The target is a Tsi6 domain-containing protein from Cellvibrionaceae, possibly just one domain of it. The site of interest is a helical face flanked by loops, and the binder is a nanobody.

Target sequence: MNLLNVERAALQAIDKFTNQKIINTNDPSIQSILAQLNFIASCAKQGKNPRSSLPEGKSFTYGIISSREFASPDELELKKYLIEVDKELYPEAYKS

Starting nanobody: EVQLVESGGGLVQAGGSLRLSCVASGITVGDSHLAWYRQPPGNERDWVATILPGVITYADSVKGRFTVSRDNAKNTLYLQMNSLEPEDTATYYCWDDWNEIWGQGTLVTVSS

Predicted structure:
């Protein structure tokens, strides 16, 4: 895991989600994604692994939320930014 | 069972202050992903603020006026609201993101 790349990807996703008119940022699901991205960026900025910084028994849910709720072409475009974060958090899952 | 109970709402004059409480059970507030939302009369719920370990974020409309905090000993989330305006009139809700649970809400009315 490269924490500089984790922070960069998380900040890029935050920027994209907040500077668009496709989705309602007041939606609890969207705020959940944004809060998780802010947690990831904050951990990475401090030199901490975001995966091990979660409270015991908790896991990231931005993937489940986006898979459940993003369906339109514009929403799927936003999902690509979450995929880039996921690649940096779980590089072992994206080896080909 | 997870429960969130809000309190502290009431009638307050513009420019005044109010502190809301959200008492939690079935979760540990210090480890949780929690938020405040508000629903103005006749409108949809609007995001106000989010707190999680090491991170607090605010809606632009409340930055500098509202402050979120926790008291882990009381398992309670707070919303301190200062410099209240009539447009802050709403029912305020506590939200637990990981369990997807709403509190019952507490009404805040800001008179001009």
């Amino acid at each position: 895991m490269n924490l500089l790349n984790v922070e960069r990807a998380a900040l890029q996703a935050i920027d994209k989600f907040t500077n668009q008119k496709i989705i309602n940022t007041n939606d609890p699901s969207i705020q959940s994604i944004l809060a998780q991205l802010n947690f990831i960026a904050s951990c990475a900025k401090q030199g901490k692994n975001p995966r091990s910084s979660l409270p015991e028994g908790k896991s990231f849910t931005y993937g489940i939320i986006s898979s459940r709720e993003f369906a339109s072409p514009d929403e799927l475009e936003l999902k690509k930014y979450l995929i880039e974060v996921d690649k940096e958090l779980y590089p072992e899952a994206y080896k080909s | 069972e997870v429960q969130l109970v809000e309190s502290g709402g009431g009638l307050v004059q513009a420019g005044g202050s109010l502190r809301l409480s959200c008492v939690a059970s079935g979760i540990t507030v210090g480890d949780s992903h929690l938020a405040w939302y508000r629903q103005p009369p006749g409108n949809e719920r609007d995001w106000v603020a989010t707190i999680l370990p090491g991170v607090i974020t605010y809606a632009d409309s409340v930055k500098g006026r509202f402050t979120v905090s926790r008291d882990n000993a009381k398992n309670t989330l707070y919303l301190q609201m200062n410099s209240l305006e009539p447009e802050d009139t709403a029912t305020y809700y506590c939200w637990d993101d990981w369990n997807e649970i709403w509190g019952q809400g507490t009404l805040v009315t800001v008179s001009s």

Residues are numbered sequentially along each chain, without an antibody numbering scheme. All structures and outcomes here are computed, so read every effect on binding as a prediction. The starting nanobody, which has no reliable placement on the target, is our first running best.

## Round 1: Position 95

Q: Will the target be bound less tightly after mutating W to V at position 95?

A: Yes, less tightly, the prediction says. This CDR3 position trades a broad aromatic ring for a small branched side chain. Neither version docks convincingly, so contacts cannot explain the drop.

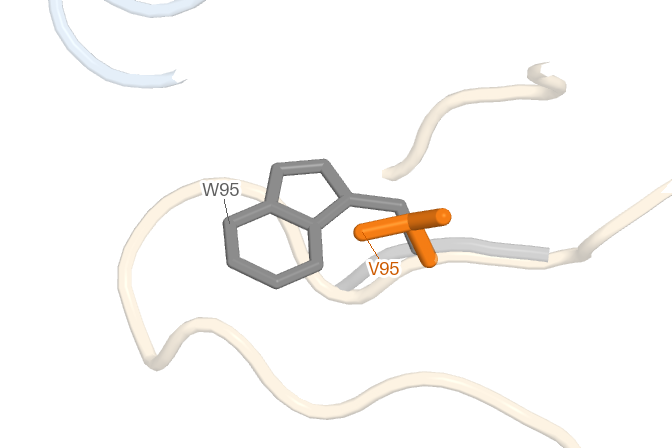
W to V at position 95, with the old binder overlaid on the new pose, the old side chain gray and the new orange; target residues, blue in close-ups, are too distant to appear. Dashes in these pictures mark polar contacts in a single prediction; the text goes by what most predictions agree on, which may be fewer bonds.

## Round 2: Position 97

Q: Does the variant with D to N at position 97 retain less affinity than the running best?

A: Yes, it is predicted to retain less. Asparagine keeps this CDR3 residue's shape but removes its negative charge. With the pose still uncertain, the cause is unclear.

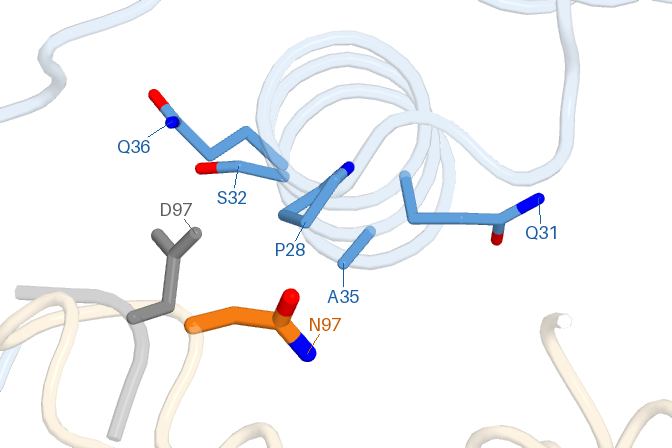
D to N at position 97, with target P28, Q31, S32, A35 and Q36.

## Round 3: Position 50

Q: Would T to V at position 50 help or hurt the interaction?

A: Hurt, as modeled. Valine puts a methyl where this CDR2 threonine has a hydroxyl, giving up side-chain hydrogen bonding. There is again no trustworthy interface to interpret.

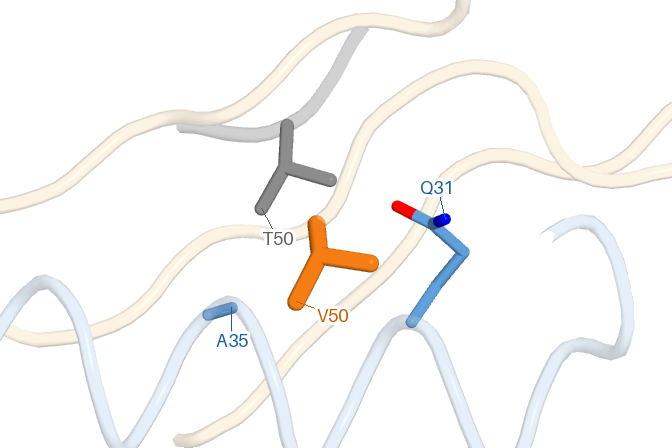
T to V at position 50, with target Q31 and A35.

## Round 4: Positions 97 and 98

Q: Will the target be bound less tightly after D to K at position 97 and W to Y at position 98?

A: Yes, predicted binding is weaker. Reversing a charge and shrinking a ring in CDR3 leaves the placement unresolved. The starting design remains the running best.

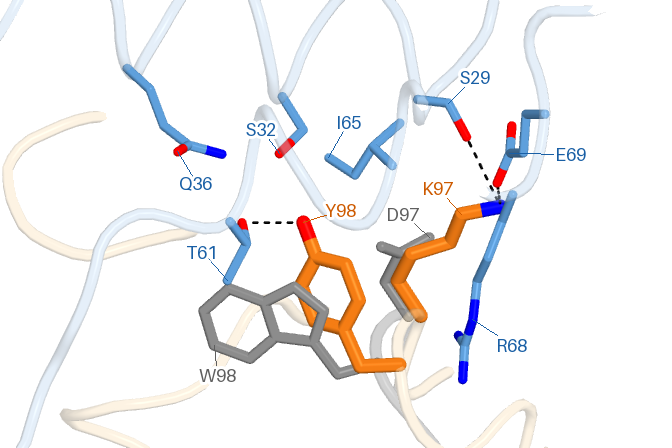
D to K at position 97 and W to Y at position 98, with the old binder overlaid on the new pose near target S32, Q36, R68 and E69.

## Round 5: Positions 33 and 52

Q: Does the variant with H to F at position 33 and L to Y at position 52 retain less affinity than the running best?

A: No, it is predicted to hold far more, and a credible pose appears. F33 in CDR1 rests against target Q36 and F39, while Y52 in CDR2 covers target A35. Phenylalanine is less polar than histidine and plausibly suits the target's F39 ring better, though this round cannot divide the credit. Both mutations carry forward.

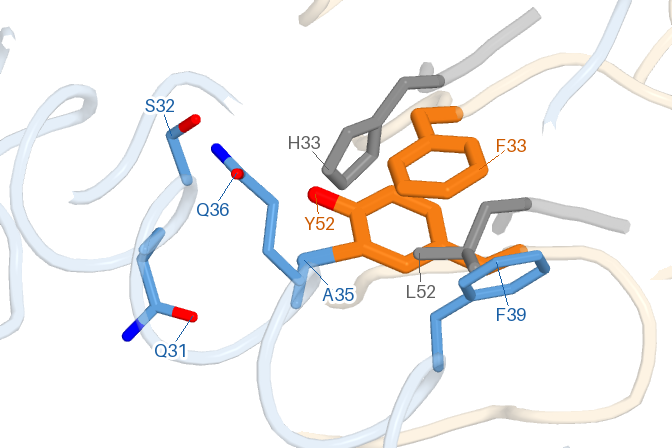
H to F at position 33 and L to Y at position 52, with target A35, Q36 and F39.

## Round 6: Positions 33 and 97

Q: Would F to L at position 33 plus D to E at position 97 help or hurt?

A: Hurt, in the prediction. L33 keeps target F39 but exchanges Q36 for A35. The longer E97 preserves D97's hydrogen bond to target S32 and adds one to Q36.

Elsewhere, binder W98 picks up target Q36 and F39, but W47 now leans on target N26 without its backbone hydrogen bond, V55 leaves target N38, and W95 leaves target P28. Those losses may outweigh the gains.

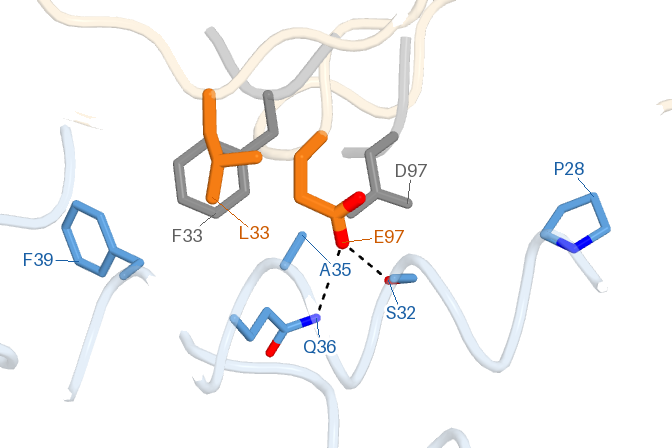
F to L at position 33 and D to E at position 97, with target S32, A35, Q36 and F39.

## Round 7: Positions 50 and 97

Q: Will the target be bound less tightly after T to Q at position 50 and D to H at position 97?

A: Yes, far less tightly as modeled, and the pose becomes unreliable. In the running best, T50 grazes target Q31 and A35, and D97 hydrogen bonds to target S32. Glutamine may crowd the helix, or histidine may disrupt that bond.

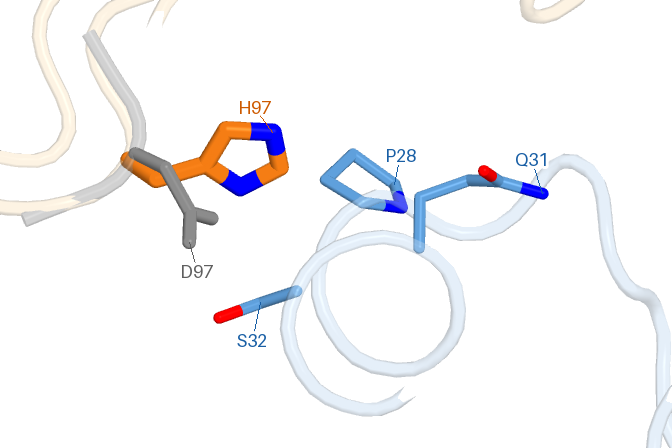
D to H at position 97, with target P28, Q31 and S32.

## Round 8: Positions 50 and 54

Q: Does the variant with T to L at position 50 and G to S at position 54 retain less affinity than the running best?

A: Yes, its predicted affinity is far lower, with no convincing docking. Beforehand, T50 only brushes target Q31 and A35, and G54 skims target S42. Leucine may need more room than exists, or the CDR2 turn may depend on glycine's flexibility.

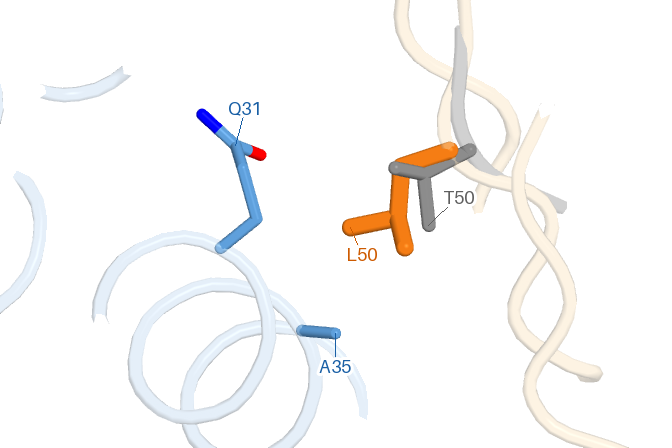
T to L at position 50, with the variant overlaid on the earlier pose beside target Q31 and A35.

## Round 9: Positions 33 and 95

Q: Would F to I at position 33 plus W to T at position 95 help or hurt?

A: Hurt badly, by the prediction, and the placement turns uncertain. The mutations remove F33's ring from target Q36 and F39, and W95's ring from target P28. Aromatic faces stack well against proline and other aromatics, and smaller branched side chains probably make poor substitutes.

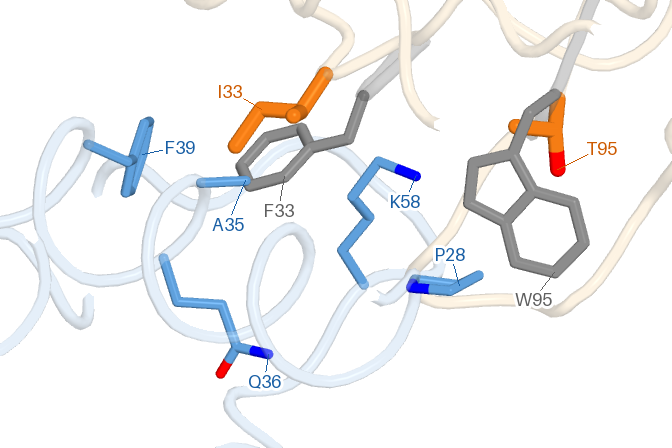
F to I at position 33 and W to T at position 95, with target P28, Q36 and F39.

## Round 10: Positions 31 and 98

Q: Will the target be bound less tightly after D to V at position 31 and W to N at position 98?

A: Yes, weaker binding is expected. In CDR1, V31 settles against target P55, which D31 hardly reaches. However, W98 spans target L54, K58 and S59, whereas N98 meets only K58. Losing tryptophan's broad coverage of this loop may cost more than valine adds.

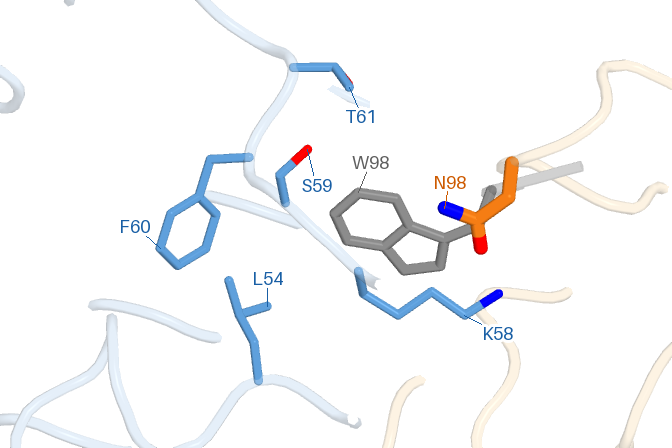
W to N at position 98, with target L54, K58 and S59.

## Round 11: Positions 33 and 97

Q: Does the variant with F to L at position 33 and D to N at position 97 retain less affinity than the running best?

A: Yes, far less, as computed. The arrangement with F33 on target Q36 and F39 and D97 bonded to target S32 gives way to an uncertain pose. Round 6 also has L33 yet stays docked with E97, suggesting that a carboxylate, a strong hydrogen bond acceptor, serves better here than an amide.

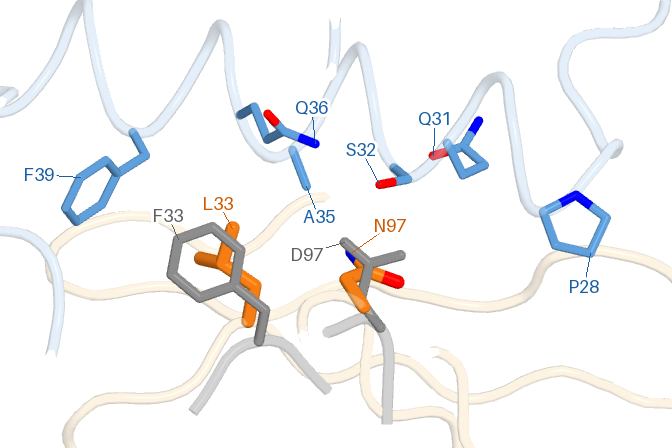
F to L at position 33 and D to N at position 97, with target S32, Q36 and F39.

## Round 12: Positions 50 and 97

Q: Would T to D at position 50 plus D to R at position 97 help or hurt?

A: Hurt greatly in the model, leaving no dependable pose. D50 introduces charge where threonine skims target Q31 and A35. R97 replaces the acceptor for target S32 with a long, positive donor. Either could be responsible.

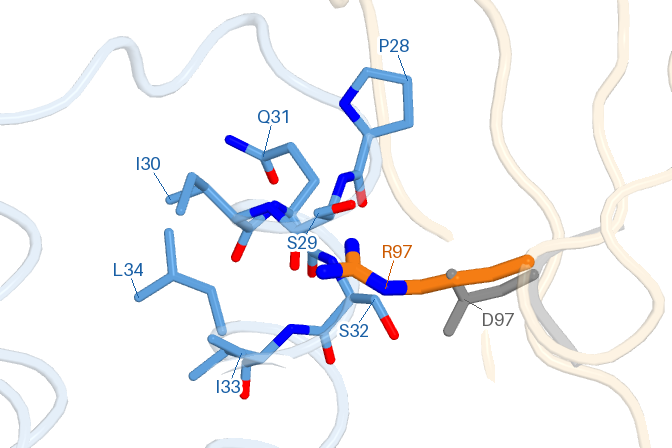
D to R at position 97, with the variant overlaid on the earlier pose beside target P28, Q31 and S32.

## Round 13: Position 99

Q: Will the target be bound less tightly after N to D at position 99?

A: No, about equally tightly, the prediction says. N99 in CDR3 has no lasting target contact, while D99 forms a salt bridge with target K58. Water competes for exposed charges, which may explain why the bridge adds so little. The running best keeps N99.

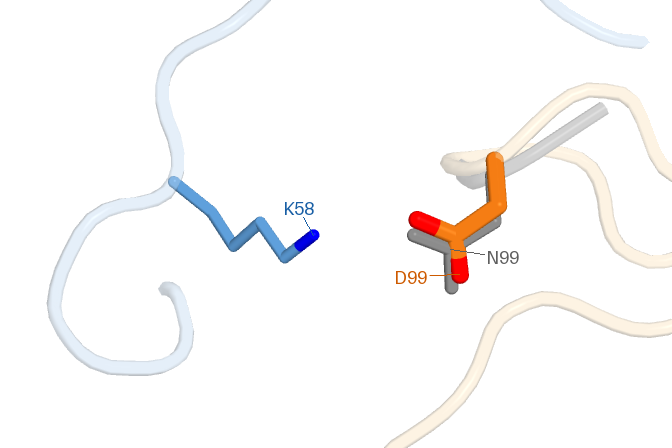
N to D at position 99, with target K58.

## Round 14: Positions 53 and 97

Q: Does the variant with P to R at position 53 and D to S at position 97 retain less affinity than the running best?

A: Yes, it is expected to retain less. Where P53 in CDR2 just grazes target F39, R53 lies against F39 and P55 and hydrogen bonds to the backbone of target S53. Binder F33 also reaches target S32. But the short S97 loses D97's bond to S32 and finds no steady partner, a plausible source of the decline.

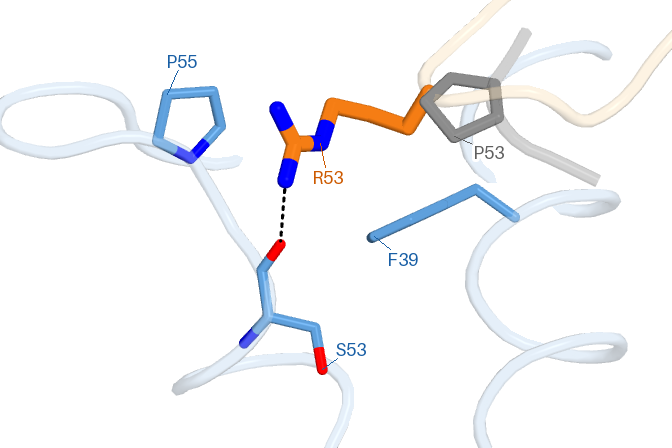
P to R at position 53, with target F39, S53 and P55.

## Round 15: Position 52

Q: Would Y to H at position 52 help or hurt the interaction?

A: Hurt severely, as predicted by the model, and the docking becomes doubtful. Y52 sits on target A35, whose methyl group offers no hydrogen bond. The smaller, polar histidine ring is probably a poor match for that nonpolar surface.

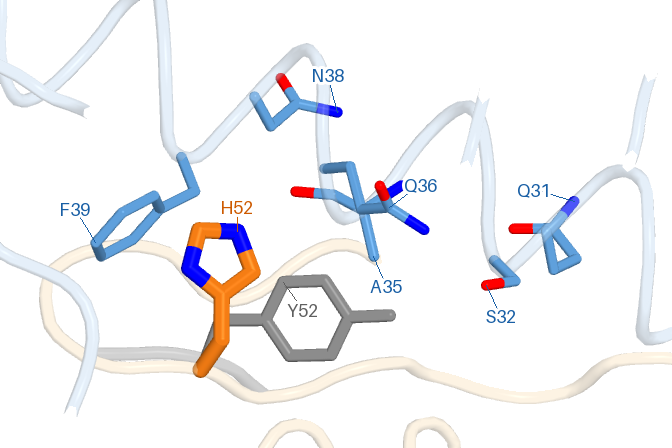
Y to H at position 52, with target A35, Q36 and F39.

## Round 16: Positions 33 and 55

Q: Will the target be bound less tightly after F to V at position 33 and V to W at position 55?

A: Yes, modeled binding is far weaker, without a settled pose. V33 may be too short to replace phenylalanine against target Q36 and F39. In CDR2, W55 may overfill the spot where valine meets target N38. The two effects cannot be separated.

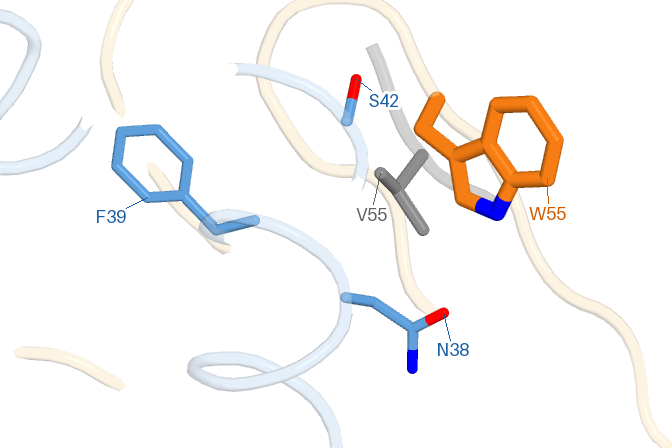
V to W at position 55, with target N38, F39 and S42.

## Round 17: Positions 52 and 99

Q: Does the variant with Y to L at position 52 and N to D at position 99 retain less affinity than the running best?

A: No, it is predicted to hold far more. L52 keeps tyrosine's contact with target A35 and adds F39, while framework W47 gains a hydrogen bond to target Q31. D99 only brushes target K58, where N99 has no steady partner.

Round 13's variant differs only in having Y52, so the gain points to leucine, which may nestle better between target A35 and F39. Restoring this starting residue also suggests that F33 drives the gain in round 5. Both mutations carry forward.

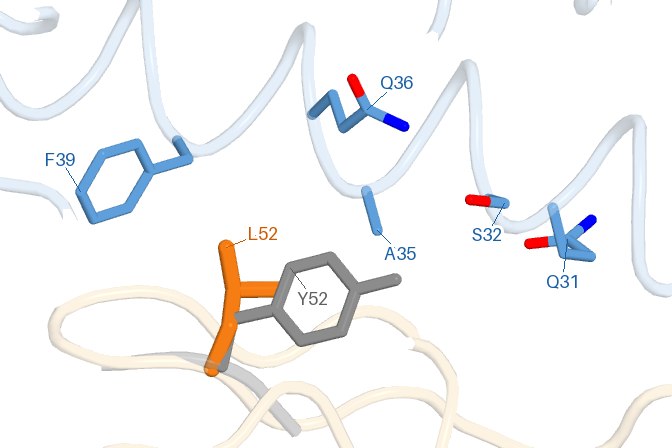
Y to L at position 52, with target Q31, A35 and F39.

## Round 18: Position 53

Q: Would P to G at position 53 help or hurt the interaction?

A: Help, according to the prediction. Both residues make only glancing contact with target F39, so the effect looks indirect: glycine may let CDR2 relax. Binder T50 closes onto target A35, L52 shifts from target A35 to Q36, and F33 gains target S32 while losing F39. W47's hydrogen bond to target Q31 disappears. These exchanges do not clearly explain the gain, but G53 joins the running best.

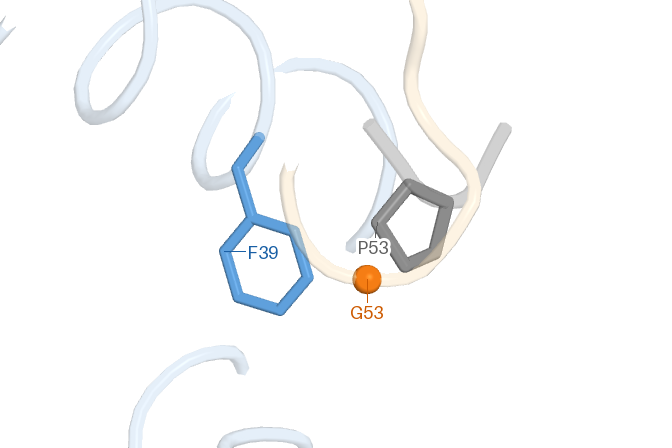
P to G at position 53, with target F39.

## Round 19: Position 55

Q: Will the target be bound less tightly after V to I at position 55?

A: No, about equally tightly, as computed. V55 touches target N38 and F39, while the slightly longer I55 touches F39 and S42. It looks like an even trade, and V55 stays.

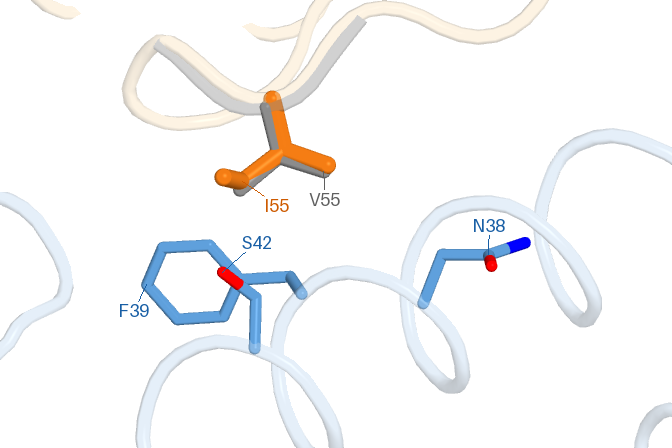
V to I at position 55, with target N38, F39 and S42.

## What this target wants

The overall best comes from round 18 and carries H to F at position 33, P to G at position 53 and N to D at position 99. Its interface is modeled with confidence, and its predicted binding is far better than the start's.

Final nanobody: EVQLVESGGGLVQAGGSLRLSCVASGITVGDSFLAWYRQPPGNERDWVATILGGVITYADSVKGRFTVSRDNAKNTLYLQMNSLEPEDTATYYCWDDWDEIWGQGTLVTVSS

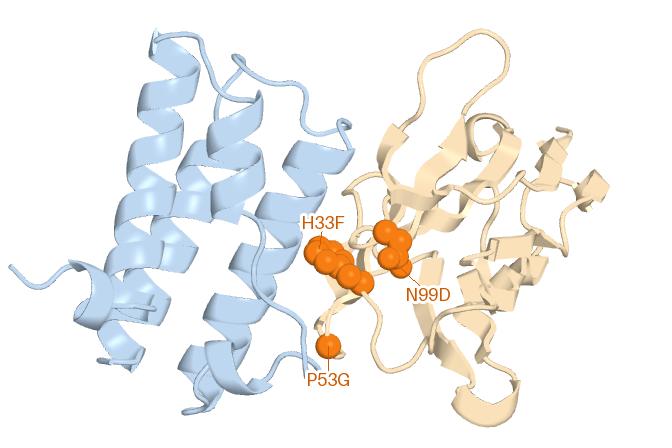
The final complex, with the target pale blue, the binder pale orange and the side chains that differ from the start as orange spheres.

The predictions favor nonpolar side chains against the target helix. Binder F33 covers target S32, A35 and Q36, and L52 meets target Q36 and F39. Around them, compact T50 touches target A35, while V55 and T57 meet target N38. Isoleucine does about as well as valine at position 55, and glycine is preferred to proline at 53.

The flanking loops are held largely by aromatics. Binder Y37, W95 and W102 gather around target P28, and W98 lies against target P55 and K58. Binder D31 also meets P55, while D46 and the W47 backbone engage target N26. At position 97, the predictions favor an aspartate hydrogen bonding to target S32. An acid at 99 appears optional.

They disfavor histidine at 52, and variants that shrink the aromatics at 33, 95 or 98, replace T50 or D97, or put tryptophan at 55. Much of that evidence comes from paired mutations, so blame for any one residue remains tentative.